Engineer: The target is the ribosomal processing cysteine protease Prp: MINVSVQKDEIRVLGHSGYAPPGQDIVCAAVSTLTQGLIASIEGLTGDRPDYTIAPGVFILKIKDLSEKSKLLVDSFFLGICGVASTHPDYVRLV

The starting antibody Fv is: VH: QVQLQQSDAELVKPGASVKISCKASGYDFKYQFFHWAKQKPEQGLEWIGYILGLGANIKYNEKFKGKATLTADKSSSTAYMQLNSLTSEDSAVYFCKRNDLEHWGQGTTLTVSS VL: DIQMTQSPASLSVSVGETVTITCRASENIYSDLAWYQQKQGKSPQLLVYADDNSADGVPSRFSGSGSGTQYSLKINSLQSEDFGSYYCQHDNLYQQTFGGGTRLEIK

In silico complex, binder last:
Amino acid sequence: MINVSVQKDEIRVLGHSGYAPPGQDIVCAAVSTLTQGLIASIEGLTGDRPDYTIAPGVFILKIKDLSEKSKLLVDSFFLGICGVASTHPDYVRLV
Amino acid sequence: QVQLQQSDAELVKPGASVKISCKASGYDFKYQFFHWAKQKPEQGLEWIGYILGLGANIKYNEKFKGKATLTADKSSSTAYMQLNSLTSEDSAVYFCKRNDLEHWGQGTTLTVSS
Amino acid sequence: DIQMTQSPASLSVSVGETVTITCRASENIYSDLAWYQQKQGKSPQLLVYADDNSADGVPSRFSGSGSGTQYSLKINSLQSEDFGSYYCQHDNLYQQTFGGGTRLEIK
């Protein structure tokens, strides 16, 4: 199960889907694409230096001091996550 | 600390419309789902629907399509539910709640009478 | 659409007794079930989430169990503050369905 939460000043995406073995897990691949794509977009498309942690089963992004461009990218990322959770509710949960 | 503050009790005539508000504090409103439930006196809870604080993702219980309209205003951190064509069957306490299960508004009592 | 059937609708019991409240789902809900307590005139309060996880501050006499389509809330050694209404809820982001409720009254 992947748990997505929004805390006061950060977004967390924690856990593993368990949909399929590593290398075959399309749910984990979709979530990883969204999280890594968000960081790459903030770094490549804005002037912000995002404060984040990425590790196996862990994505944490501090959202407090982001520019308006980065906030729009975070909004887009969150809508993408909602889409994955909608199609795979047993493997991705918004908490 | 997360709080959900609902608008005051309403007394309205049949056929009117009412808009109930749910003001959120403590978390980023945009990334939270807000659910609404109905509870008639001495009866159970009925789920009405939800809306994402960004305003894009809305779903209704089929029983409430056409009766309820959900909106969200991210600038004021407030979710709204409008109830249309009111009848005495709409008299109830209405709750907003977050998708985290623990945070409920205090309830808004709606009384529809002539 | 998932339907939740909760039983019993009411119970009259004494302090110190043990009770079990059940909910049946119309299809497998994969332990996505919560239990609430509601006092008259108040908002529901979470007791148990994800089938068997106790919410913070909930006394250990409350426990959830179940799987698939059958779920139960057990209250061991009832206290006077435990009287009120109880609701199960199938809880996922895209649909929420409440059981019909159980009114727990003092005998």
């Amino acid at each position: 199960m992947i748990n997505v939460s929004v805390q006061k000043d950060e977004i967390r995406v924690l856990g593993h889907s368990g949909y399929a073995p590593p290398g075959q897990d399309i749910v984990c691949a979709a979530v990883s694409t969204l999280t890594q794509g968000l960081i790459a977009s903030i770094e490549g498309l804005t002037g912000d230096r995002p404060d984040y942690t990425i590790a196996p089963g862990v994505f944490i992004l501090k959202i407090k001091d982001l520019s308006e461009k980065s906030k729009l990218l975070v909004d887009s990322f969150f809508l993408g996550i909602c889409g994955v959770a909608s199609t795979h509710p047993d493997y991705v949960r918004l908490v | 600390q997360v709080q959900l503050q609902q608008s005051d009790a309403e007394l309205v005539k049949p056929g009117a419309s009412v808009k109930i508000s749910c003001k959120a504090s403590g978390y980023d409103f945009k990334y939270q789902f807000f659910h609404w439930a109905k509870q008639k006196p001495e009866q159970g809870l009925e789920w009405i629907g939800y809306i994402l604080g960004l305003g894009a993702n809305i779903k209704y219980n089929e029983k409430f399509k056409g009766k309820a309209t959900l909106t969200a205003d991210k600038s004021s951190s407030t979710a709204y539910m409008q109830l249309n064509s009111l009848t005495s069957e709409d008299s109830a306490v209405y709750f907003c709640k977050r998708n985290d299960l623990e945070h409920w508004g205090q309830g808004t009592t709606l009384t529809v009478s002539s | 659409d998932i339907q939740m059937t909760q039983s019993p609708a009411s119970l009259s019991v004494s302090v110190g007794e043990t009770v079990t409240i059940t909910c049946r789902a119309s299809e497998n809900i994969y332990s996505d079930l919560a239990w609430y307590q509601q006092k008259q005139g108040k908002s529901p309060q979470l007791l148990v989430y994800a089938d068997d996880n106790s919410a913070d501050g909930v006394p250990s006499r409350f426990s959830g169990s179940g799987s698939g389509t059958q779920y139960s809330l057990k209250i061991n050694s009832l206290q006077s503050e435990d009287f009120g209404s109880y609701y199960c809820q199938h809880d996922n982001l895209y649909q929420q369905t409440f059981g019909g409720g159980t009114r727990l009254e003092i005998k």

Where do its heavy chain (HC) and light chain (LC) sit?

Analyst: Along the target's helical stretch from Lys71 to Ser86, and on nearby strands and loops carrying Val6, Lys8, Asp90, Arg93 and Leu94. Numbering is sequential along each chain. Every structure and binding outcome here is a computed prediction, not an assay measurement.

Engineer: HC Lys30 in CDR-H1 forms a salt bridge with target Asp75, and HC Leu54 in CDR-H2 packs against Asp75 and Leu79. Is HC Lys30→Tyr/HC Leu54→Gly likely to harm binding?

Analyst: Yes, likely very harmful. No reliable pose emerges. A charge pair and a hydrophobic contact go together, so either could be responsible.

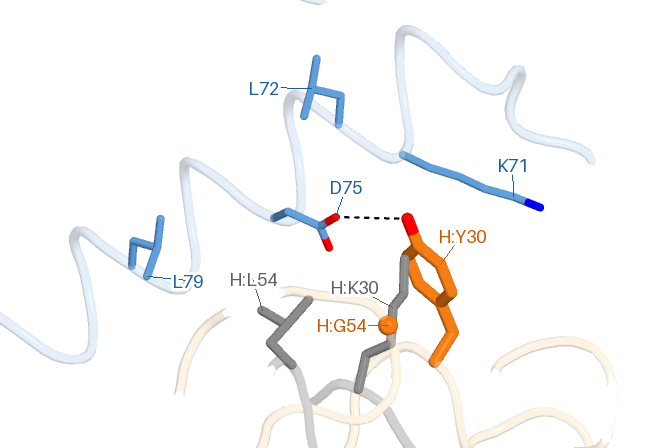
HC Lys30→Tyr/HC Leu54→Gly near target Asp75 and Leu79, with old side chains gray, new ones orange and target residues blue. Each close-up shows one of several predicted models, with close polar atoms joined by dashes; the description keeps to bonds found in a majority of the models.

Engineer: HC Tyr31 lies against target Val6, Val74, Asp75 and Phe78, hydrogen-bonding to Asp75, while HC Ala56 grazes Leu79. How does HC Tyr31→Val/HC Ala56→Val affect the bound state?

Analyst: It is predicted to be greatly destabilised, with no dependable placement. Valine lacks tyrosine's reach and hydroxyl, though the second swap may contribute.

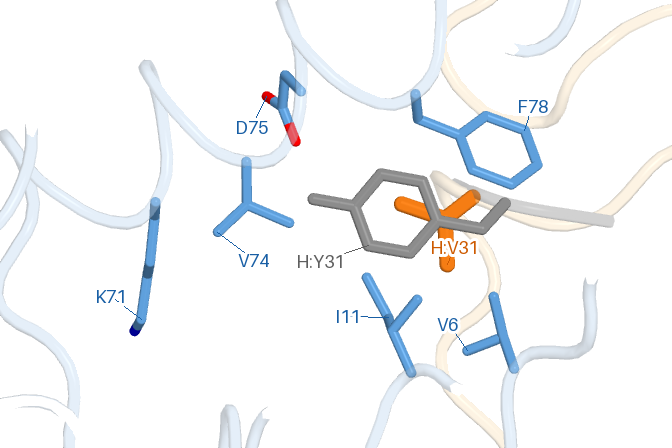
HC Tyr31→Val, overlaid on the parent's pose, near target Val6, Val74, Asp75 and Phe78.

Engineer: What's the binding outcome of HC Lys30→Met alone, at the salt bridge to target Asp75?

Analyst: A large predicted reduction, with the pose left uncertain. Methionine is similarly long but neutral, which suggests the positive charge matters.

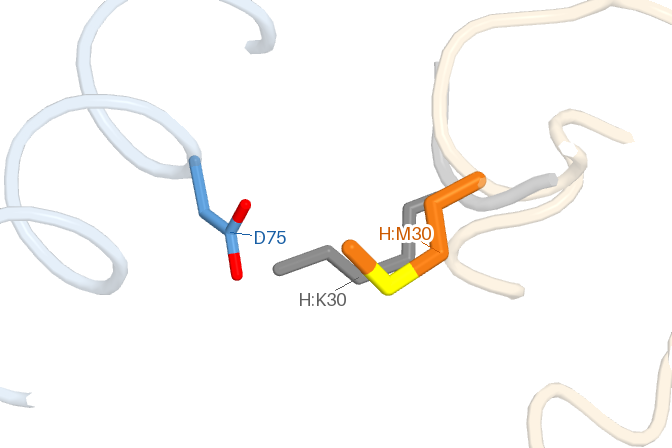
HC Lys30→Met beside target Asp75.

Engineer: LC Tyr94 in CDR-L3 touches target Ser86 and hydrogen-bonds to the Cys82 backbone. With HC Leu54 resting on Asp75 and Leu79, is HC Leu54→Tyr/LC Tyr94→Phe likely to hurt?

Analyst: Yes, likely severely. The variant has no convincing pose. A bulky ring at HC 54 or the missing LC hydroxyl could explain it.

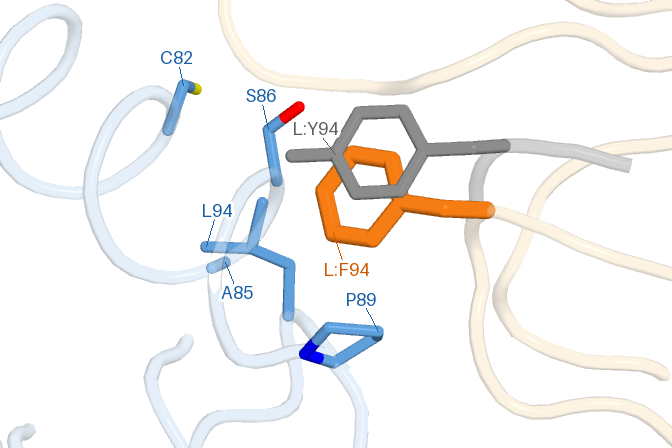
LC Tyr94→Phe near target Cys82, Ala85 and Ser86.

Engineer: HC Phe33 contacts target Cys82 and Leu94. How would you characterise HC Phe33→Ile/LC Tyr94→Phe, which again removes that hydroxyl?

Analyst: The modelled bound state is destabilised. HC Ile33 only brushes Leu94. LC Phe94 packs against Cys82, Ala85 and Ser86 without the hydrogen bond, and HC Leu54 gains Phe78. The new packing apparently fails to cover the losses.

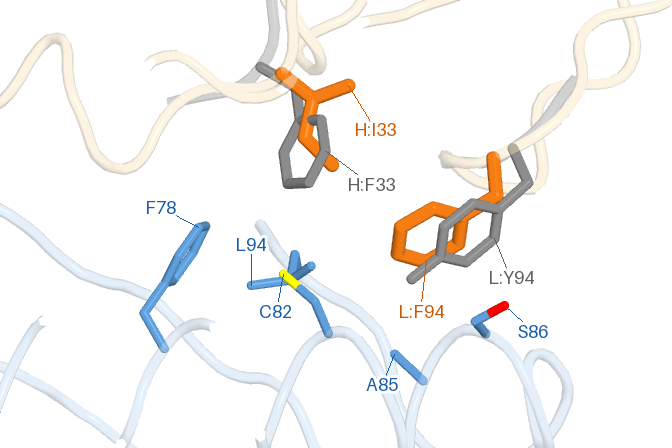
HC Phe33→Ile/LC Tyr94→Phe near target Cys82, Ala85, Ser86 and Leu94.

Engineer: HC Tyr27 skims target Val6, Gln7 and Lys8, and HC Tyr31 spans Val6 and the helix. What comes of HC Tyr27→Thr/HC Tyr31→His?

Analyst: A steep fall in predicted binding, and no settled pose. Histidine's smaller, more polar ring may suit that largely hydrophobic patch poorly, but the swaps aren't separated.

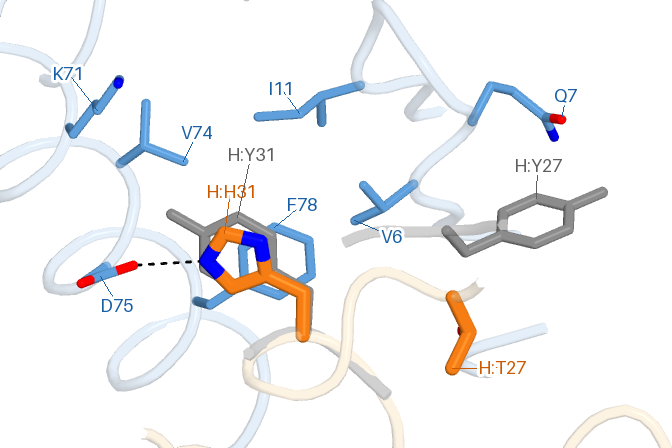
HC Tyr27→Thr/HC Tyr31→His near target Val6, Gln7, Asp75 and Phe78.

Engineer: Is HC Leu54→Val, at the contact with target Asp75 and Leu79, likely to be harmful?

Analyst: Yes, likely very harmful, with no trustworthy pose. Valine is still hydrophobic, so leucine's length and shape probably count.

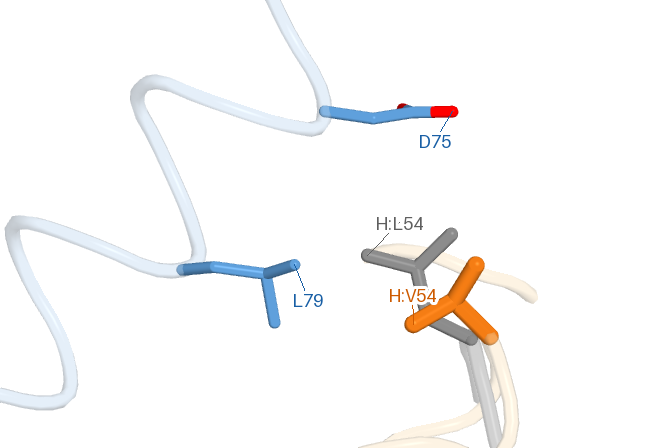
HC Leu54→Val beside target Asp75 and Leu79.

Engineer: LC Ala50 in CDR-L2 has no consistent contact, unlike HC Tyr31 with its packing and bonds to target Asp75. What does HC Tyr31→Ala/LC Ala50→Asp do to the bound state?

Analyst: It is strongly destabilised in the prediction, and the placement is unresolved. Losing the ring is the likelier cause, although the added charge isn't tested alone.

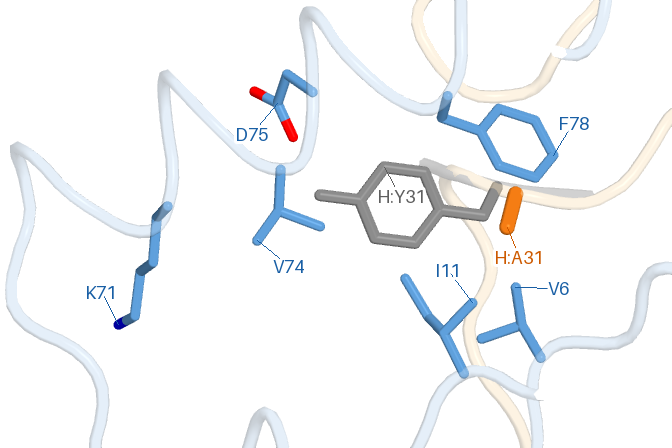
HC Tyr31→Ala, overlaid on the parent's pose, near target Val6, Val74, Asp75 and Phe78.

Engineer: HC Leu52 leans on target Phe78, and LC Tyr94 on Ser86, with its bond to Cys82. What's the outcome of HC Leu52→Ser/LC Tyr94→Leu?

Analyst: A large computed reduction, without a credible pose. Serine offers little hydrophobic surface and leucine cannot replace the hydroxyl; either may matter.

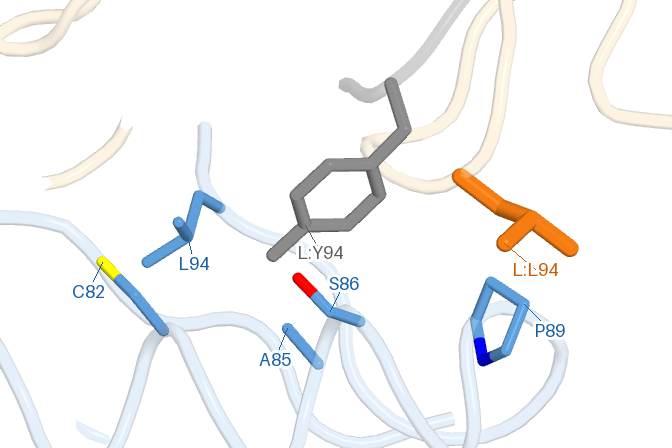
LC Tyr94→Leu near target Cys82, Ala85 and Ser86.

Engineer: Is HC Tyr31→Lys alone, between target Val6, Val74, Asp75 and Phe78, likely to harm binding?

Analyst: Yes, likely badly. No firm pose is found. Lysine could in principle pair with Asp75, but the hydrophobic neighbours seem to need the ring.

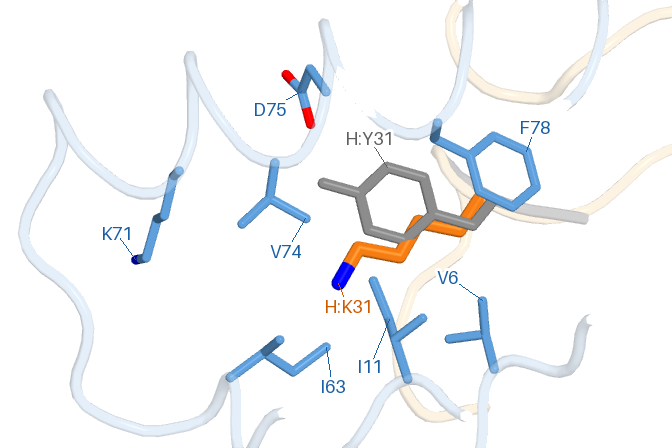
HC Tyr31→Lys, overlaid on the parent's pose, near target Val6, Val74, Asp75 and Phe78.

Engineer: LC Tyr30 in CDR-L1 hardly reaches target Asp90. What is the impact of LC Tyr30→Lys?

Analyst: The bound state is predicted to be stabilised. The lysine packs against Asp90, plausibly drawn by its opposite charge. This variant becomes the parent sequence.

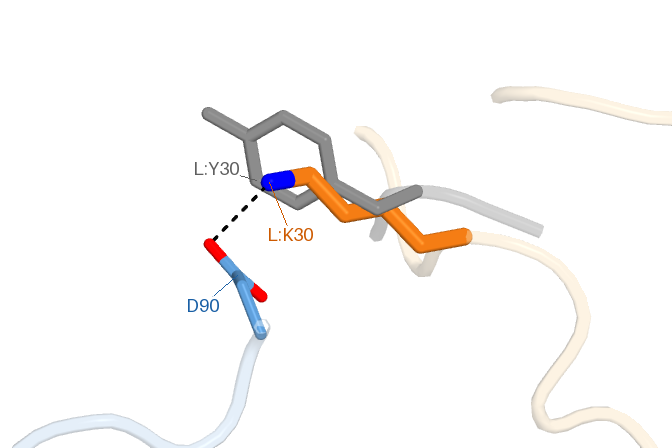
LC Tyr30→Lys beside target Asp90.

Engineer: LC Asp32 makes a salt bridge with target Arg93, and LC Leu93 touches target Leu94. What's the binding outcome of LC Asp32→Asn/LC Leu93→Gly?

Analyst: No meaningful predicted shift, so the parent sequence stays. LC Asn32 hydrogen-bonds to Arg93, while the glycine makes no lasting contact. HC Leu52 moves from Phe78 to Cys82, LC Tyr94 loses a bond to Ser86, and HC Asn99 gains one to the target's Leu94 backbone. These changes may cancel.

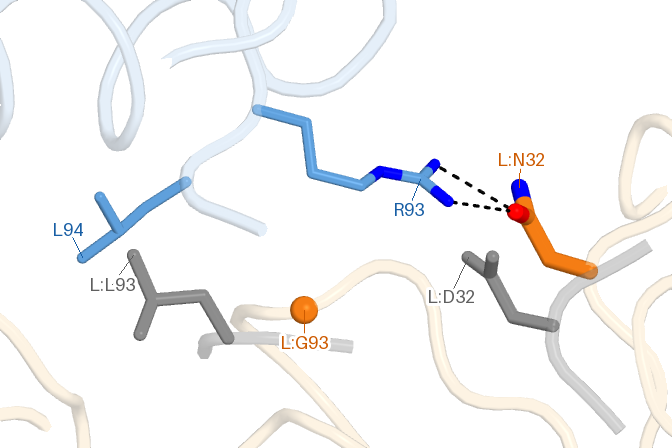
LC Asp32→Asn/LC Leu93→Gly near target Arg93 and Leu94.

Engineer: HC Asp28 touches target Val6. LC Tyr94 now sits against Ala85 and Ser86, bonding to the Ser86 backbone. Is HC Asp28→His/LC Tyr94→Val likely to be harmful?

Analyst: No, likely beneficial. HC His28 packs against Val6, Lys8 and Ile63 and hydrogen-bonds to the Gln7 and Lys8 backbone. HC Tyr27 gains a bond to Lys8, and LC Val94 meets Ser86 and Pro89. Histidine's wider contact is a plausible cause, but neither swap is isolated. Both enter the parent sequence.

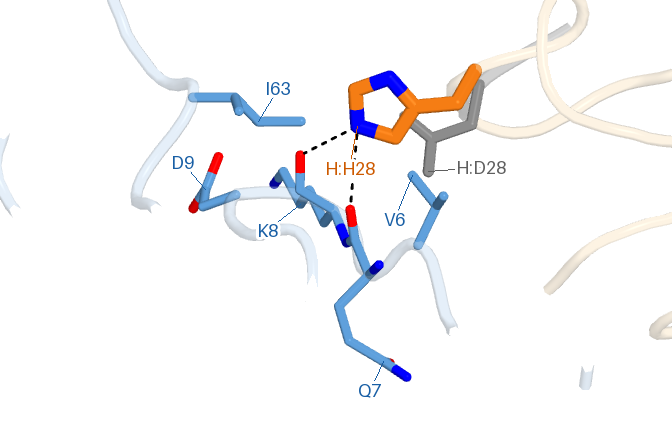
HC Asp28→His near target Val6, Gln7, Lys8 and Ile63.

Engineer: HC Tyr27 packs against and bonds to target Lys8, and HC Tyr31 still holds Val6, Val74, Asp75 and Phe78. How does HC Tyr27→Asp/HC Tyr31→Arg affect the bound state?

Analyst: The prediction is heavy destabilisation, with no clear pose. Both new charges have potential partners, Lys8 and Asp75, but these apparently cannot make up for the lost rings.

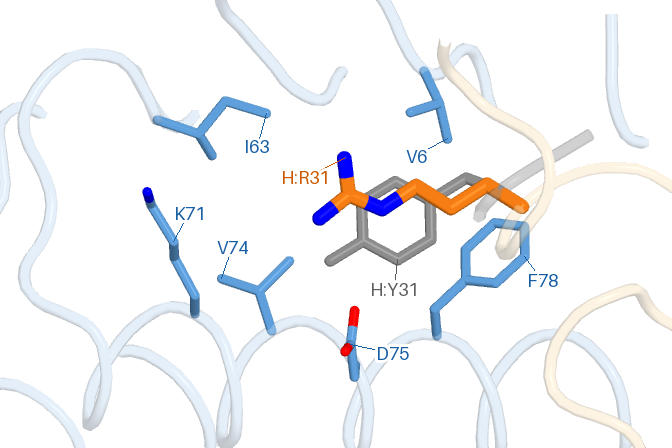
HC Tyr31→Arg near target Val6, Val74, Asp75 and Phe78.

Engineer: HC Phe33 contacts target Cys82 and Leu94, and LC Leu93 also meets Leu94. What results from HC Phe33→Ile/LC Leu93→Ala?

Analyst: Little predicted change, and neither swap is kept. HC Ile33 retains Leu94, while LC Ala93 grazes Ala85 and Pro89. HC Leu52 and HC Asn57 pick up Cys82, and HC Asn99 bonds to the target's Leu94 backbone, perhaps offsetting lost contacts with Phe78 and Lys8.

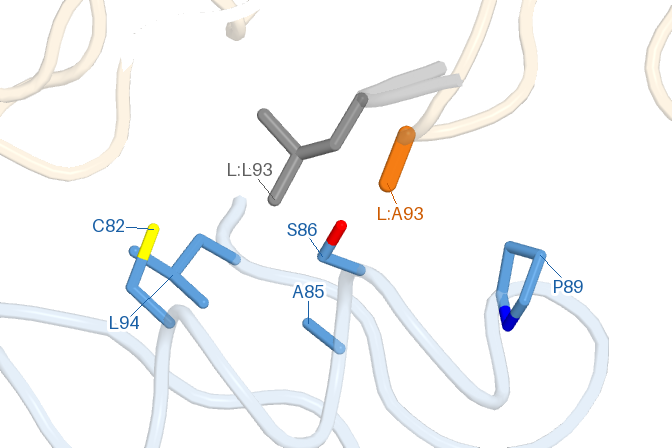
LC Leu93→Ala near target Ala85, Pro89 and Leu94.

Engineer: In this parent, LC Asp32 lies close to the like-charged target Asp90, and HC Phe33 remains on Cys82 and Leu94. Is HC Phe33→Ile/LC Asp32→Asn likely to hurt?

Analyst: No, likely beneficial, and both join the parent sequence. HC Ile33 keeps both contacts, and LC Asn32 hydrogen-bonds to Asp90. HC Leu52 trades Phe78 for Leu79 and Cys82, and HC Asn57 gains Cys82. The HC Tyr27 bond to Lys8 and the LC Leu93 contact with Leu94 disappear. Relieved repulsion may help, but neither swap brings a gain in its other pairings, so the credit stays with the combination.

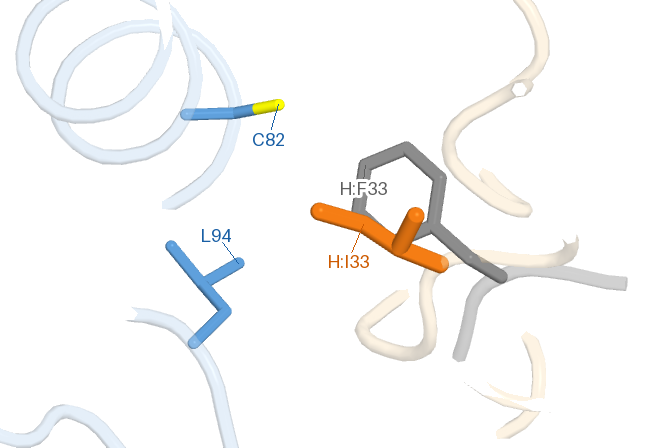
HC Phe33→Ile beside target Cys82 and Leu94.

Engineer: HC Leu54 still packs against target Asp75 and Leu79. What's the binding outcome of HC Leu54→Ala?

Analyst: A predicted reduction, so the parent sequence stands. Alanine scarcely reaches Leu79, probably leaving a gap, though HC Lys30 gains packing against Asp75. The contacts don't explain why valine costs more, but that swap is in a different parent.

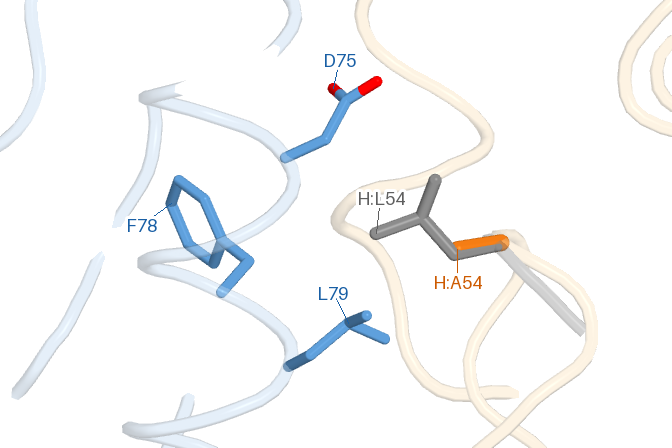
HC Leu54→Ala near target Asp75 and Leu79.

Engineer: Which design is best overall?

Analyst: The one carrying HC Asp28→His/HC Phe33→Ile/LC Tyr30→Lys/LC Asp32→Asn/LC Tyr94→Val. It is predicted to bind far better than the start, with a confidently modelled interface: VH: QVQLQQSDAELVKPGASVKISCKASGYHFKYQIFHWAKQKPEQGLEWIGYILGLGANIKYNEKFKGKATLTADKSSSTAYMQLNSLTSEDSAVYFCKRNDLEHWGQGTTLTVSS VL: DIQMTQSPASLSVSVGETVTITCRASENIKSNLAWYQQKQGKSPQLLVYADDNSADGVPSRFSGSGSGTQYSLKINSLQSEDFGSYYCQHDNLVQQTFGGGTRLEIK

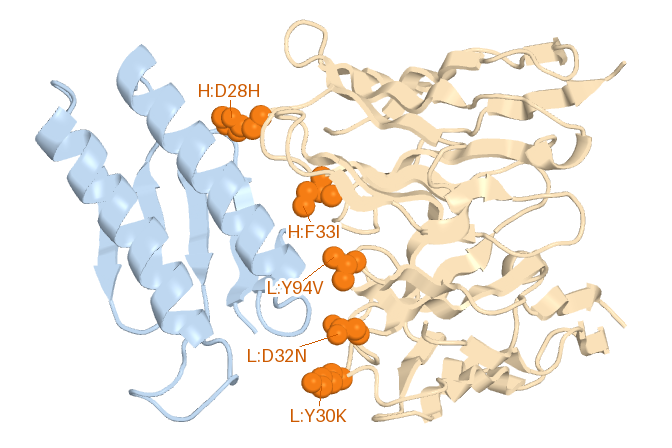
The final complex, with the target pale blue, the binder pale orange and side chains that differ from the start as orange spheres.

Engineer: What does this target want from a binder?

Analyst: The predictions favor three anchors around target Asp75: a positive charge at HC 30, tyrosine at HC 31 to bond to it and cover Val6, Val74 and Phe78, and leucine at HC 54 reaching Leu79. Hydrophobic side chains at HC 33 and HC 52 cover Cys82, Leu94 and Leu79.

Near target Asp90, they favor lysine at LC 30, which forms a salt bridge in the final model, while LC Asp91 pairs with Arg93. Histidine at HC 28 against the target's Val6 to Lys8 stretch, neutral asparagine at LC 32 and compact valine at LC 94 are supported only in combinations.

They argue against neutralising HC Lys30, replacing HC Tyr31 even with a complementary charge, or shortening HC Leu54, and more tentatively against placing an acid beside target Asp90.